# Mutating a minibinder against a HypC/HybG/HupF family chaperone

The target is a HypC/HybG/HupF family hydrogenase formation chaperone from the Bacteroidota/Chlorobiota group.

Target sequence: MCLAVPGKIVSINSTDPELKMAKVDFDGMLADVCIQWLPEEVKVGDYILAHVGMALNKLDEEDARLTLESLRQMGELNEGNAAIDDS

Starting binder: SNRRRKVKPMGPNLLILLKPKADPTILIGAVIFDYDAPIKTVEVLIRDRGRIYEFPMTVTSNDVEEIGDEVYDASMEVVRAQ

A model of the two together, with the target as the first chain:
Amino acid sequence: MCLAVPGKIVSINSTDPELKMAKVDFDGMLADVCIQWLPEEVKVGDYILAHVGMALNKLDEEDARLTLESLRQMGELNEGNAAIDDS
Amino acid sequence: SNRRRKVKPMGPNLLILLKPKADPTILIGAVIFDYDAPIKTVEVLIRDRGRIYEFPMTVTSNDVEEIGDEVYDASMEVVRAQ
Repeated sequence: MCLAVPGKIVSINSTDPELKMAKVDFDGMLADVCIQWLPEEVKVGDYILAHVGMALNKLDEEDARLTLESLRQMGELNEGNAAIDDS
Repeated sequence: SNRRRKVKPMGPNLLILLKPKADPTILIGAVIFDYDAPIKTVEVLIRDRGRIYEFPMTVTSNDVEEIGDEVYDASMEVVRAQ
């Protein structure tokens, strides 16, 4: 099972129309992602689902939020009983 | 040739995109980790009619066209096995 991570498009480089790339913000971490395979047009601010540096799908904002929350919850469960900070 | 190929360096890694001419609904993407290493791990992703297949492979060539051939052949075997 591949793990796909949602991210927000920060910038798009379409100088090569057959190799479109984007800079994508994955919860604060910027990375280059190929957007050539996306089945639809995207713009800055859109969310995409990426795996191995390739965008697989465009996501609406709610789906991106829910996916990120699920990933965070899996990380917390895998870490066990971490200390709870008092706010 | 039997496919279209695009190559993009991504830091120490290399992205290869392949699109078979005979079946353009199949899209193959491969990330070669640490391209300068003599033995390279490759993660291959295939999109075929909305399904996604993933498998690792190892390559030793430094010739991008040769690596593309290896990835293409392995990918089409995966597609045919489905």

Every structure and outcome here is a computed prediction, not a measurement.

## Trial 1: K8L/V31I

According to the prediction, K8L/V31I makes the binder far worse at holding the target. In the starting binder, K8 on strand 1 rests against target L19 and M21, and V31 on strand 3 meets target V52. Both replacements look reasonable for such nonpolar partners, but the variant cannot be placed reliably on the target, so its contacts offer no explanation.

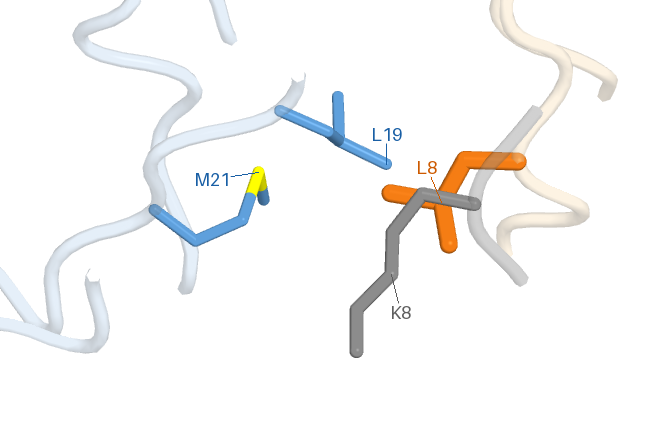
K8L beside target L19 and M21, with the old side chain gray, the new one orange and target residues blue. Dashes in these pictures mark polar contacts in a single prediction; a bond that most other predictions lack is treated as absent in the text.

## Trial 2: L27V/G29L

The modelled interaction between the target and the L27V/G29L variant suffers badly. On the starting binder's strand 3, L27 lies against target W37, while G29 just grazes target W37 and M54. No dependable binding mode emerges for the variant. A leucine may not fit where there was no side chain, though shortening residue 27 could also contribute.

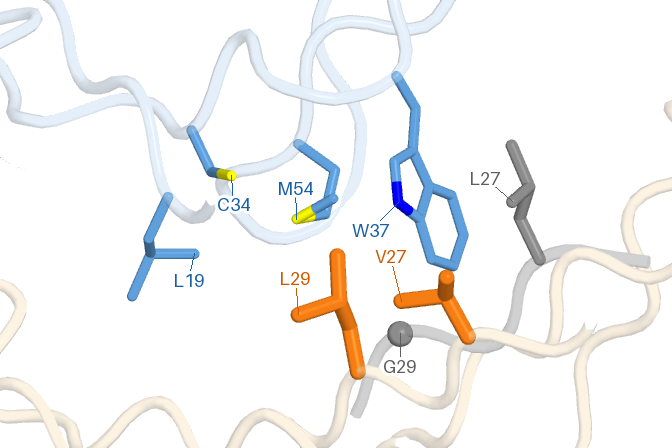
G29L and L27V with target L19, C34, W37 and M54.

## Trial 3: I28F

The bottom line on I28F is that predicted binding is about the same. Binder I28, on strand 3, only brushes target W37, and the larger phenylalanine finds no lasting partner. Elsewhere, binder F33 picks up target V52 while binder L45 lets go of target H51. The starting design remains the best design so far.

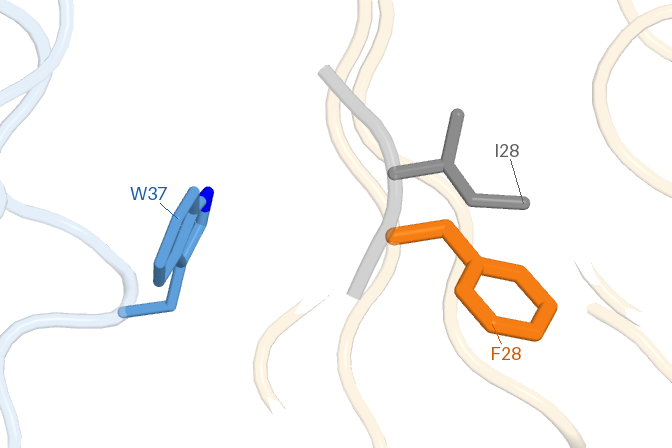
I28F next to target W37.

## Trial 4: E54Y

With E54Y, affinity for the target is expected to decrease. Binder E54, on strand 5, sits against target C2 and H51 and hydrogen bonds to that histidine. Tyrosine can also form hydrogen bonds, but its ring may be too bulky here. That is only a guess, because the variant's placement is uncertain.

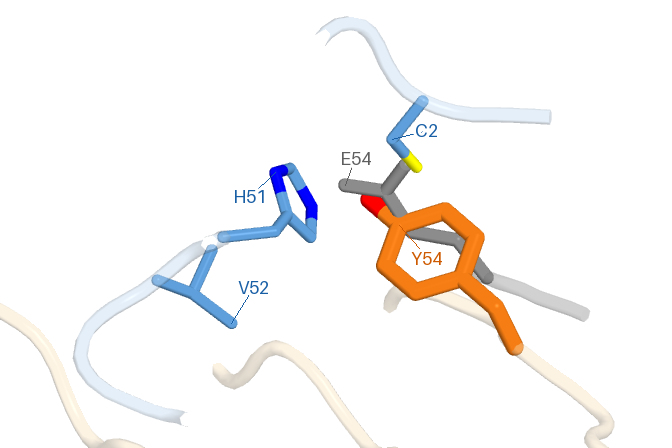
E54Y with target C2, H51 and V52.

## Trial 5: E54L

With E54L in place, the binder is predicted to bind the target better. Leucine keeps the packing against target H51 but gives up the hydrogen bond and the contact with target C2. Binder I28 gains a backbone hydrogen bond to target W37, and binder V31 and F33 reach target M54 and V52 respectively, while binder L45 loses target H51 and V52.

Partly burying a carboxylate strips away its water, which may cost more here than the hydrogen bond repays. E54L is carried forward.

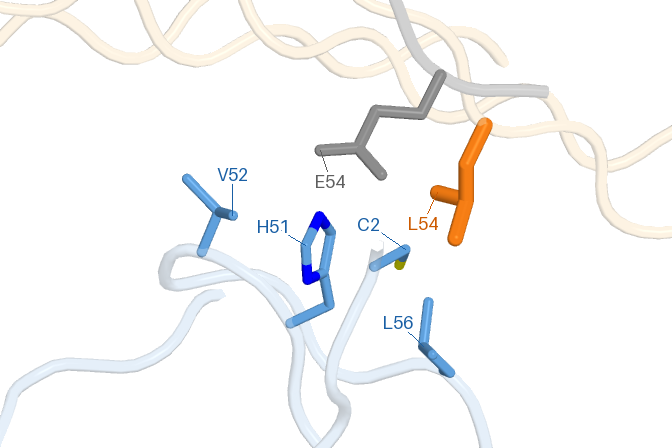
E54L with target C2, H51, V52 and L56.

## Trial 6: I52F

The prediction has I52F making the binder worse at holding the target. In the best design so far, I52 on strand 5 only skims target L56 and N57. Phenylalanine actually packs against that leucine, so the contacts do not explain the loss, and the isoleucine stays.

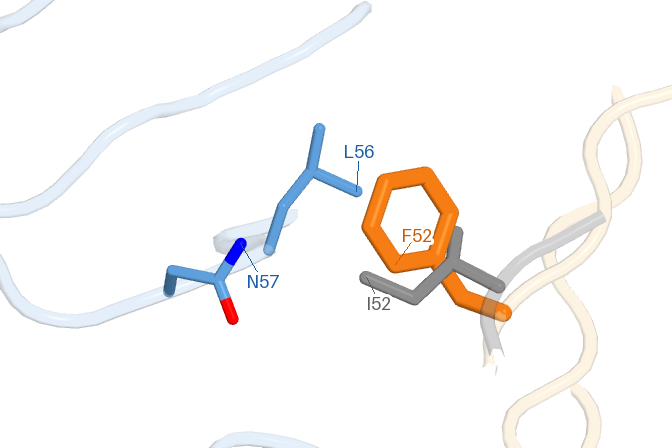
I52F near target L56 and N57.

## Trial 7: K8A/G29A

The computed interaction between the target and the K8A/G29A variant benefits. Trimming binder K8 to alanine keeps target L19 and releases target M21. Binder A29 now packs against target W37 and M54, which glycine hardly reached, so its methyl group may fill a small gap.

Binder M10 also gains target G53, and binder G11 makes a backbone hydrogen bond to target D32. In exchange, binder L17 and I28 lose their interactions with target W37, and binder V31 loses target M54. Neither mutation can take sole credit, and both are carried forward.

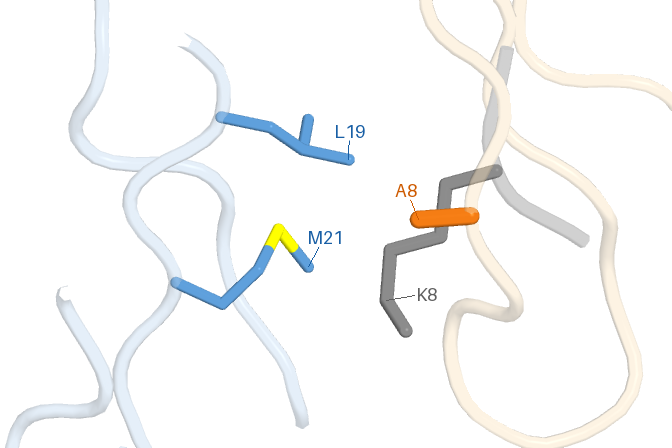
K8A beside target L19 and M21.

## Trial 8: M10I/G11S

For M10I/G11S, the verdict is much poorer predicted binding. Binder M10, on strand 1, spans target D32 and G53, whereas the shorter, branched isoleucine reaches only D32. In the adjoining binder loop, serine loses the backbone hydrogen bond that G11 makes to target D32, perhaps because the loop favors glycine's flexibility. The salt bridge from binder K6 to target E18 also goes, as does the packing of binder L54 against target H51.

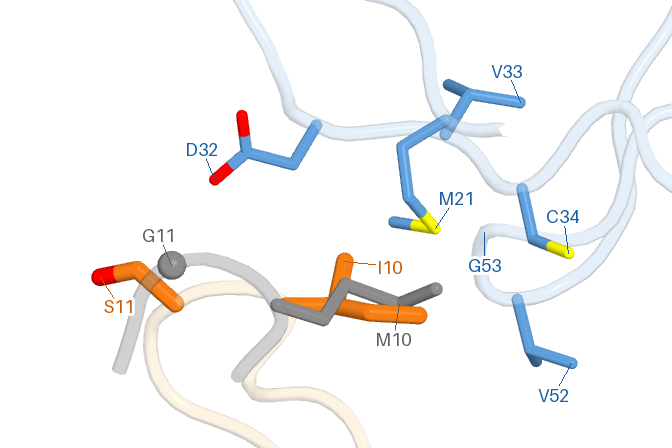
M10I and G11S with target M21, D32, V33, C34, V52 and G53.

## Trial 9: A8L

With A8L, predicted affinity drops sharply. Binder A8 rests against target L19, and the leucine variant has no trustworthy bound arrangement. This time leucine at position 8 is tested alone, which suggests it also contributed in trial 1. Since the longer but flexible lysine can sit here, the trouble may be leucine's branched shape.

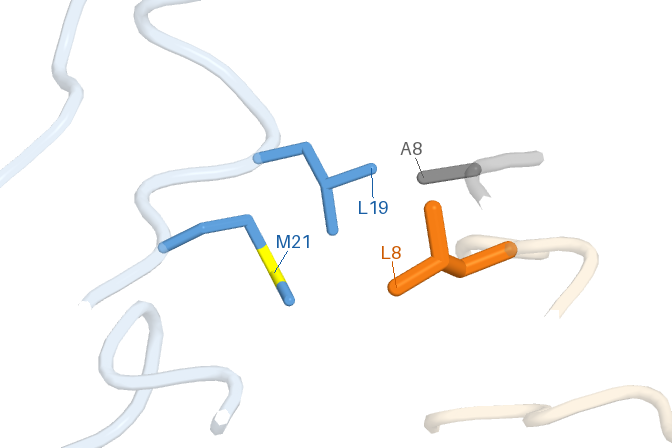
A8L beside target L19 and M21.

## Trial 10: R47D

With R47D in place, the binder is expected to bind far worse. Binder R47, on strand 4, lies along target W37 and hydrogen bonds to its backbone. Aspartate is short, negative and has little nonpolar surface to offer a tryptophan. That mismatch is a plausible cause, though the variant's position on the target is unresolved.

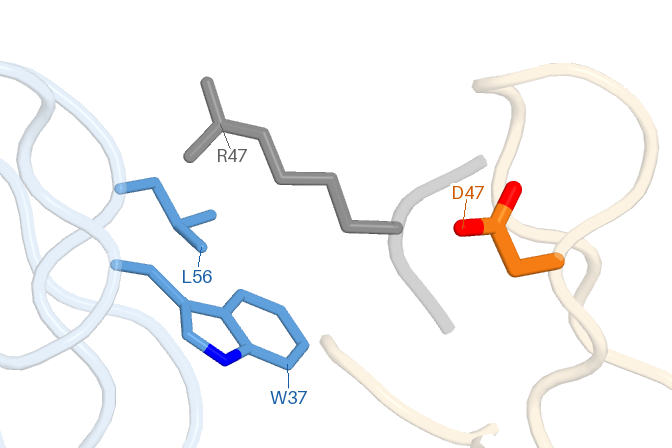
R47D, laid onto the earlier design's pose, with target W37 and L56.

## Trial 11: K6R

According to the prediction, K6R leaves the binder about as good at holding the target. Binder K6, on strand 1, forms salt bridges with target D16 and E18 and packs against target E18 and L19. Arginine retains everything except the E18 salt bridge, so either long, positive side chain seems to suit this acidic loop. The lysine stays.

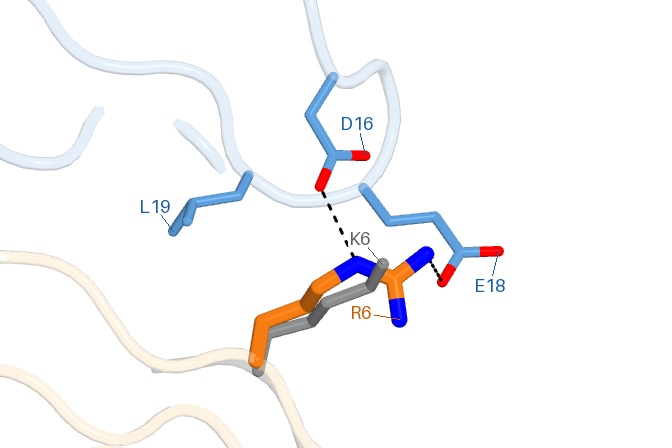
K6R with target D16, E18 and L19.

## Trial 12: R3Y/L27D

The interaction between the target and the R3Y/L27D variant is predicted to benefit. Binder position 3, on strand 1, has no persistent target contact before or after, and binder D27 lies against target W37 as the leucine did. Binder L45 gains target L56, while binder R4 loses its salt bridge to target E18.

These contacts do not clearly explain the gain or show which mutation matters. Both join the best design so far.

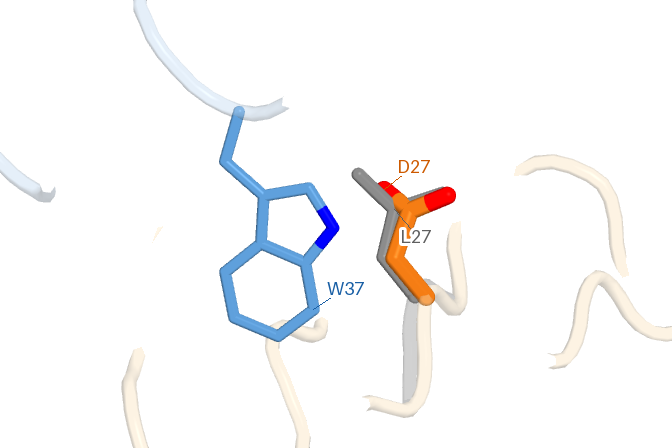
L27D next to target W37.

## Trial 13: K6E/M10K

The bottom line on K6E/M10K is far poorer modelled binding. Binder E6 still packs against target E18 and L19, but both salt bridges vanish and its negative charge sits close to target D16. Binder K10 trades methionine's packing against target D32 and G53 for a hydrogen bond to the D32 backbone, and binder L45 loses target L56. Charge repulsion is a likely contributor, although the two mutations are not tested separately.

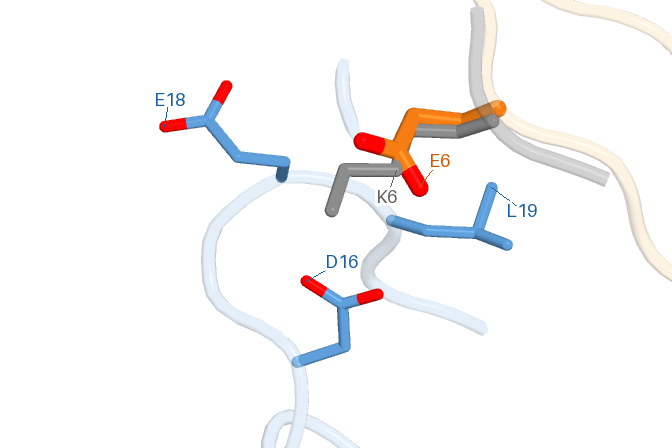
K6E with target D16, E18 and L19.

## Trial 14: L45T/L54N

With L45T/L54N, affinity is expected to stay roughly put. Binder L45, on strand 4, touches target W37, V52, M54 and L56, of which threonine keeps only W37. Binder N54 merely grazes target H51 and V52, where leucine packed against H51, and binder A8 gains target M21.

So much packing lost at so little cost suggests that E54L helped more by removing a charge than by adding nonpolar surface. Both leucines are retained.

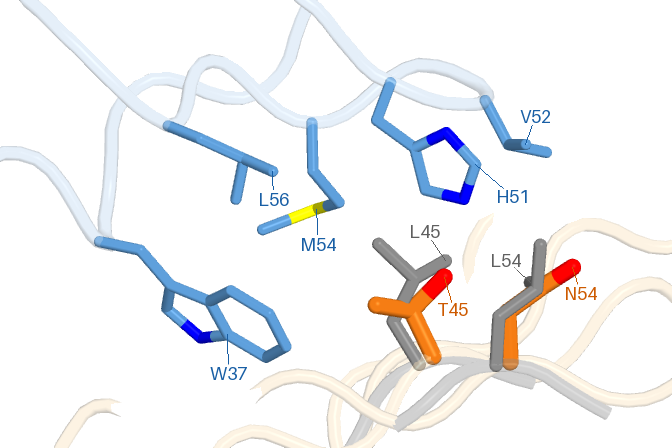
L45T and L54N with target W37, H51, V52, M54 and L56.

## Trial 15: D36G/P56S

With D36G/P56S in place, the binder is predicted to bind about the same. Binder position 36 is in a loop and position 56 is on strand 5, and neither steadily touches the target before or after, which probably explains the tolerance. Elsewhere, binder A8 and M10 add target M21 and V33 respectively, and binder L45 swaps target L56 for H51. Neither mutation is kept.

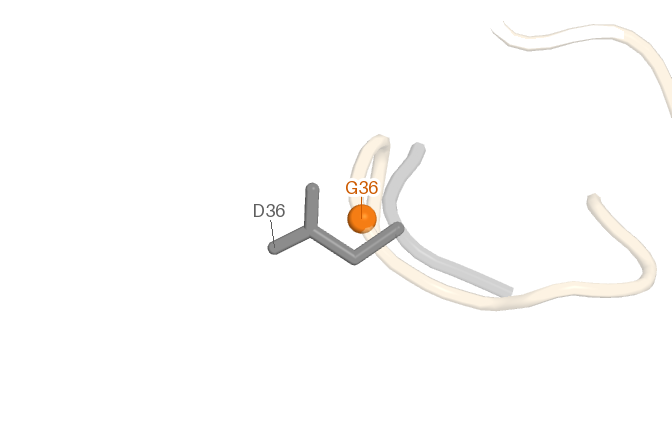
D36G, with no target residue close enough to be drawn.

## Trial 16: A29D

The prediction has A29D making the binder much worse at holding the target. Aspartate still sits against target W37 and M54, but it puts a carboxylate where a methyl group met two largely nonpolar side chains. Taking that charge out of water is probably expensive. Binder G11 also loses its backbone hydrogen bond to target D32.

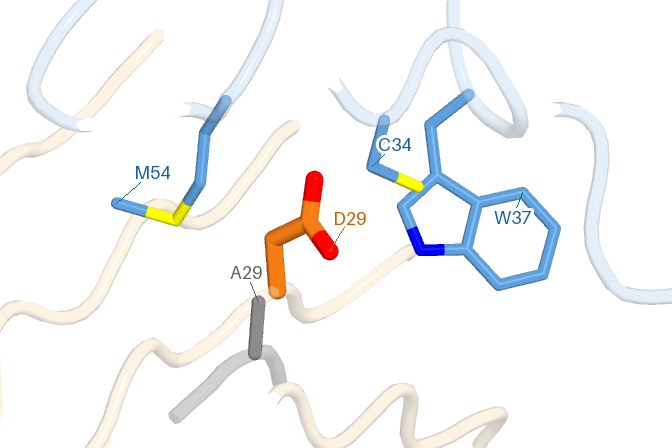
A29D with target C34, W37 and M54.

## Trial 17: M10L/R47L

The modelled interaction between the target and the M10L/R47L variant is essentially unaffected. Binder L10 keeps target D32 and G53 and adds V33, while binder L47 stays against target W37 without arginine's hydrogen bond. Binder L15 gains target M54, and target H51 gains a hydrogen bond with binder E43 and packing from binder L45.

Set beside R47D, this suggests that position 47 depends more on covering the tryptophan than on a positive charge. The pair is not carried forward.

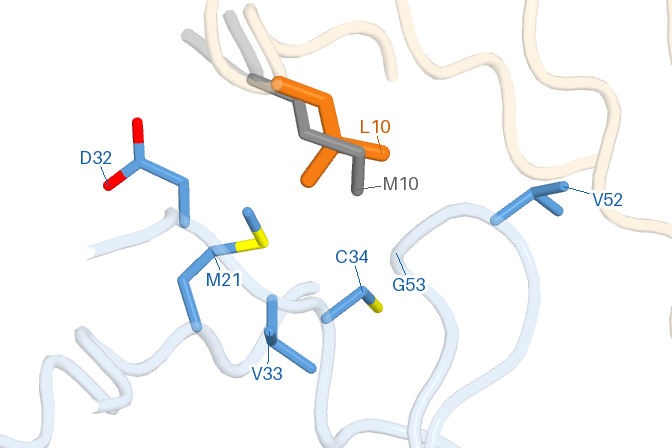
M10L with target M21, D32, V33, C34, V52 and G53.

## Trial 18: G11N/A29I

With G11N/A29I, computed affinity falls steeply. Binder N11 preserves the backbone hydrogen bond to target D32, and binder I29 still meets target W37 and M54. However, binder L17 on strand 2 loses target C34, Q36 and M54. New packing from binder K6, M10 and L15, against target D16, M21 and L19 respectively, apparently does not compensate. The larger isoleucine may prop the surfaces apart, though G11N could share the blame.

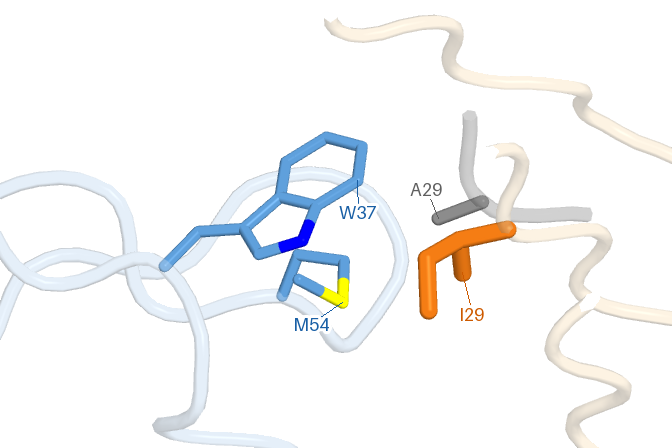
A29I beside target W37 and M54.

## Trial 19: V7L/L45F

With V7L/L45F in place, the binder is expected to bind about equally well. Binder position 7, on strand 1, only brushes target L19 with either side chain. Binder F45 keeps target W37 and M54 and exchanges V52 and L56 for H51.

Binder A8 gains target M21, and binder E43 hydrogen bonds to target H51. Against that, binder K6 loses its salt bridge to target E18, binder G11 its hydrogen bond to target D32, and binder L17 its contact with target M54. The changes seem to cancel, and neither mutation is kept.

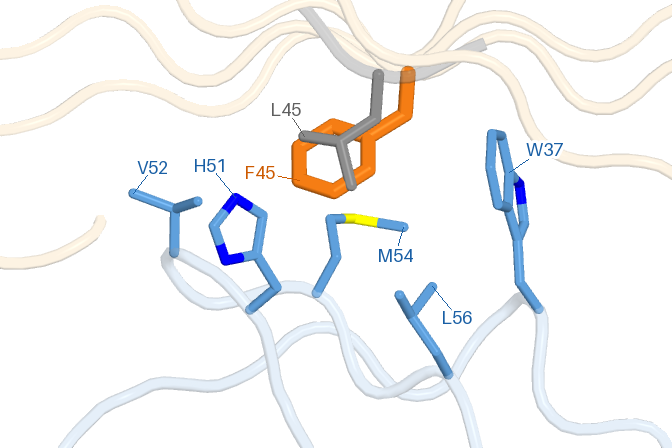
L45F with target W37, H51, V52, M54 and L56.

## What this target wants from a binder

The best design overall carries R3Y/K8A/L27D/G29A/E54L. Its interface is modelled with confidence, and it is predicted to bind far better than the starting design.

Final binder: SNYRRKVAPMGPNLLILLKPKADPTIDIAAVIFDYDAPIKTVEVLIRDRGRIYLFPMTVTSNDVEEIGDEVYDASMEVVRAQ

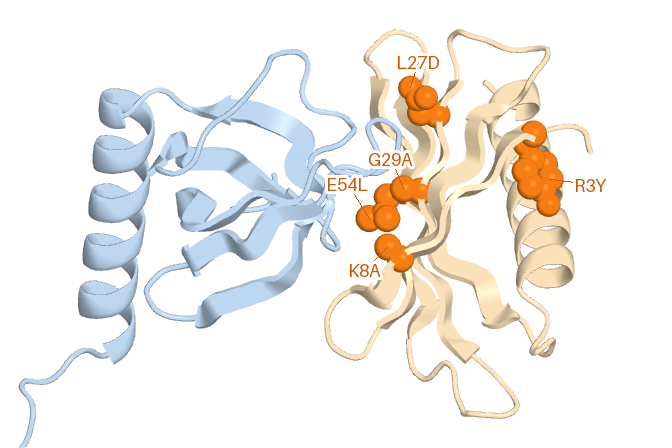
The whole final complex, with the target pale blue, the binder pale orange and side chains that differ from the start as orange spheres.

The predictions favor a largely nonpolar strand surface. Binder L15 and L17 together cover target L19, M21, C34, Q36 and M54. Binder D27, A29, L45, R47 and I52 gather around target W37, and binder V31 and E43 meet target V52. Alanine is the favored residue at binder positions 8 and 29. Leucine at 8 and aspartate at 29 are each very costly alone, and both pairs with a bulky residue at 29 fare badly.

They also favor lysine or arginine at binder position 6, facing target D16 and E18. Near target D32, the preferred binder residues are methionine or leucine at 10 and glycine at 11, though that evidence comes from paired mutations.

Binder position 47 appears to accept arginine or leucine but not aspartate. Position 54, beside target H51, does best with a medium-sized, uncharged side chain, so glutamate and tyrosine are best avoided, as is phenylalanine at binder 52. Binder position 45 tolerates both threonine and phenylalanine in the pairs tried, a reminder that a well-connected residue is not necessarily the one predicted binding depends on.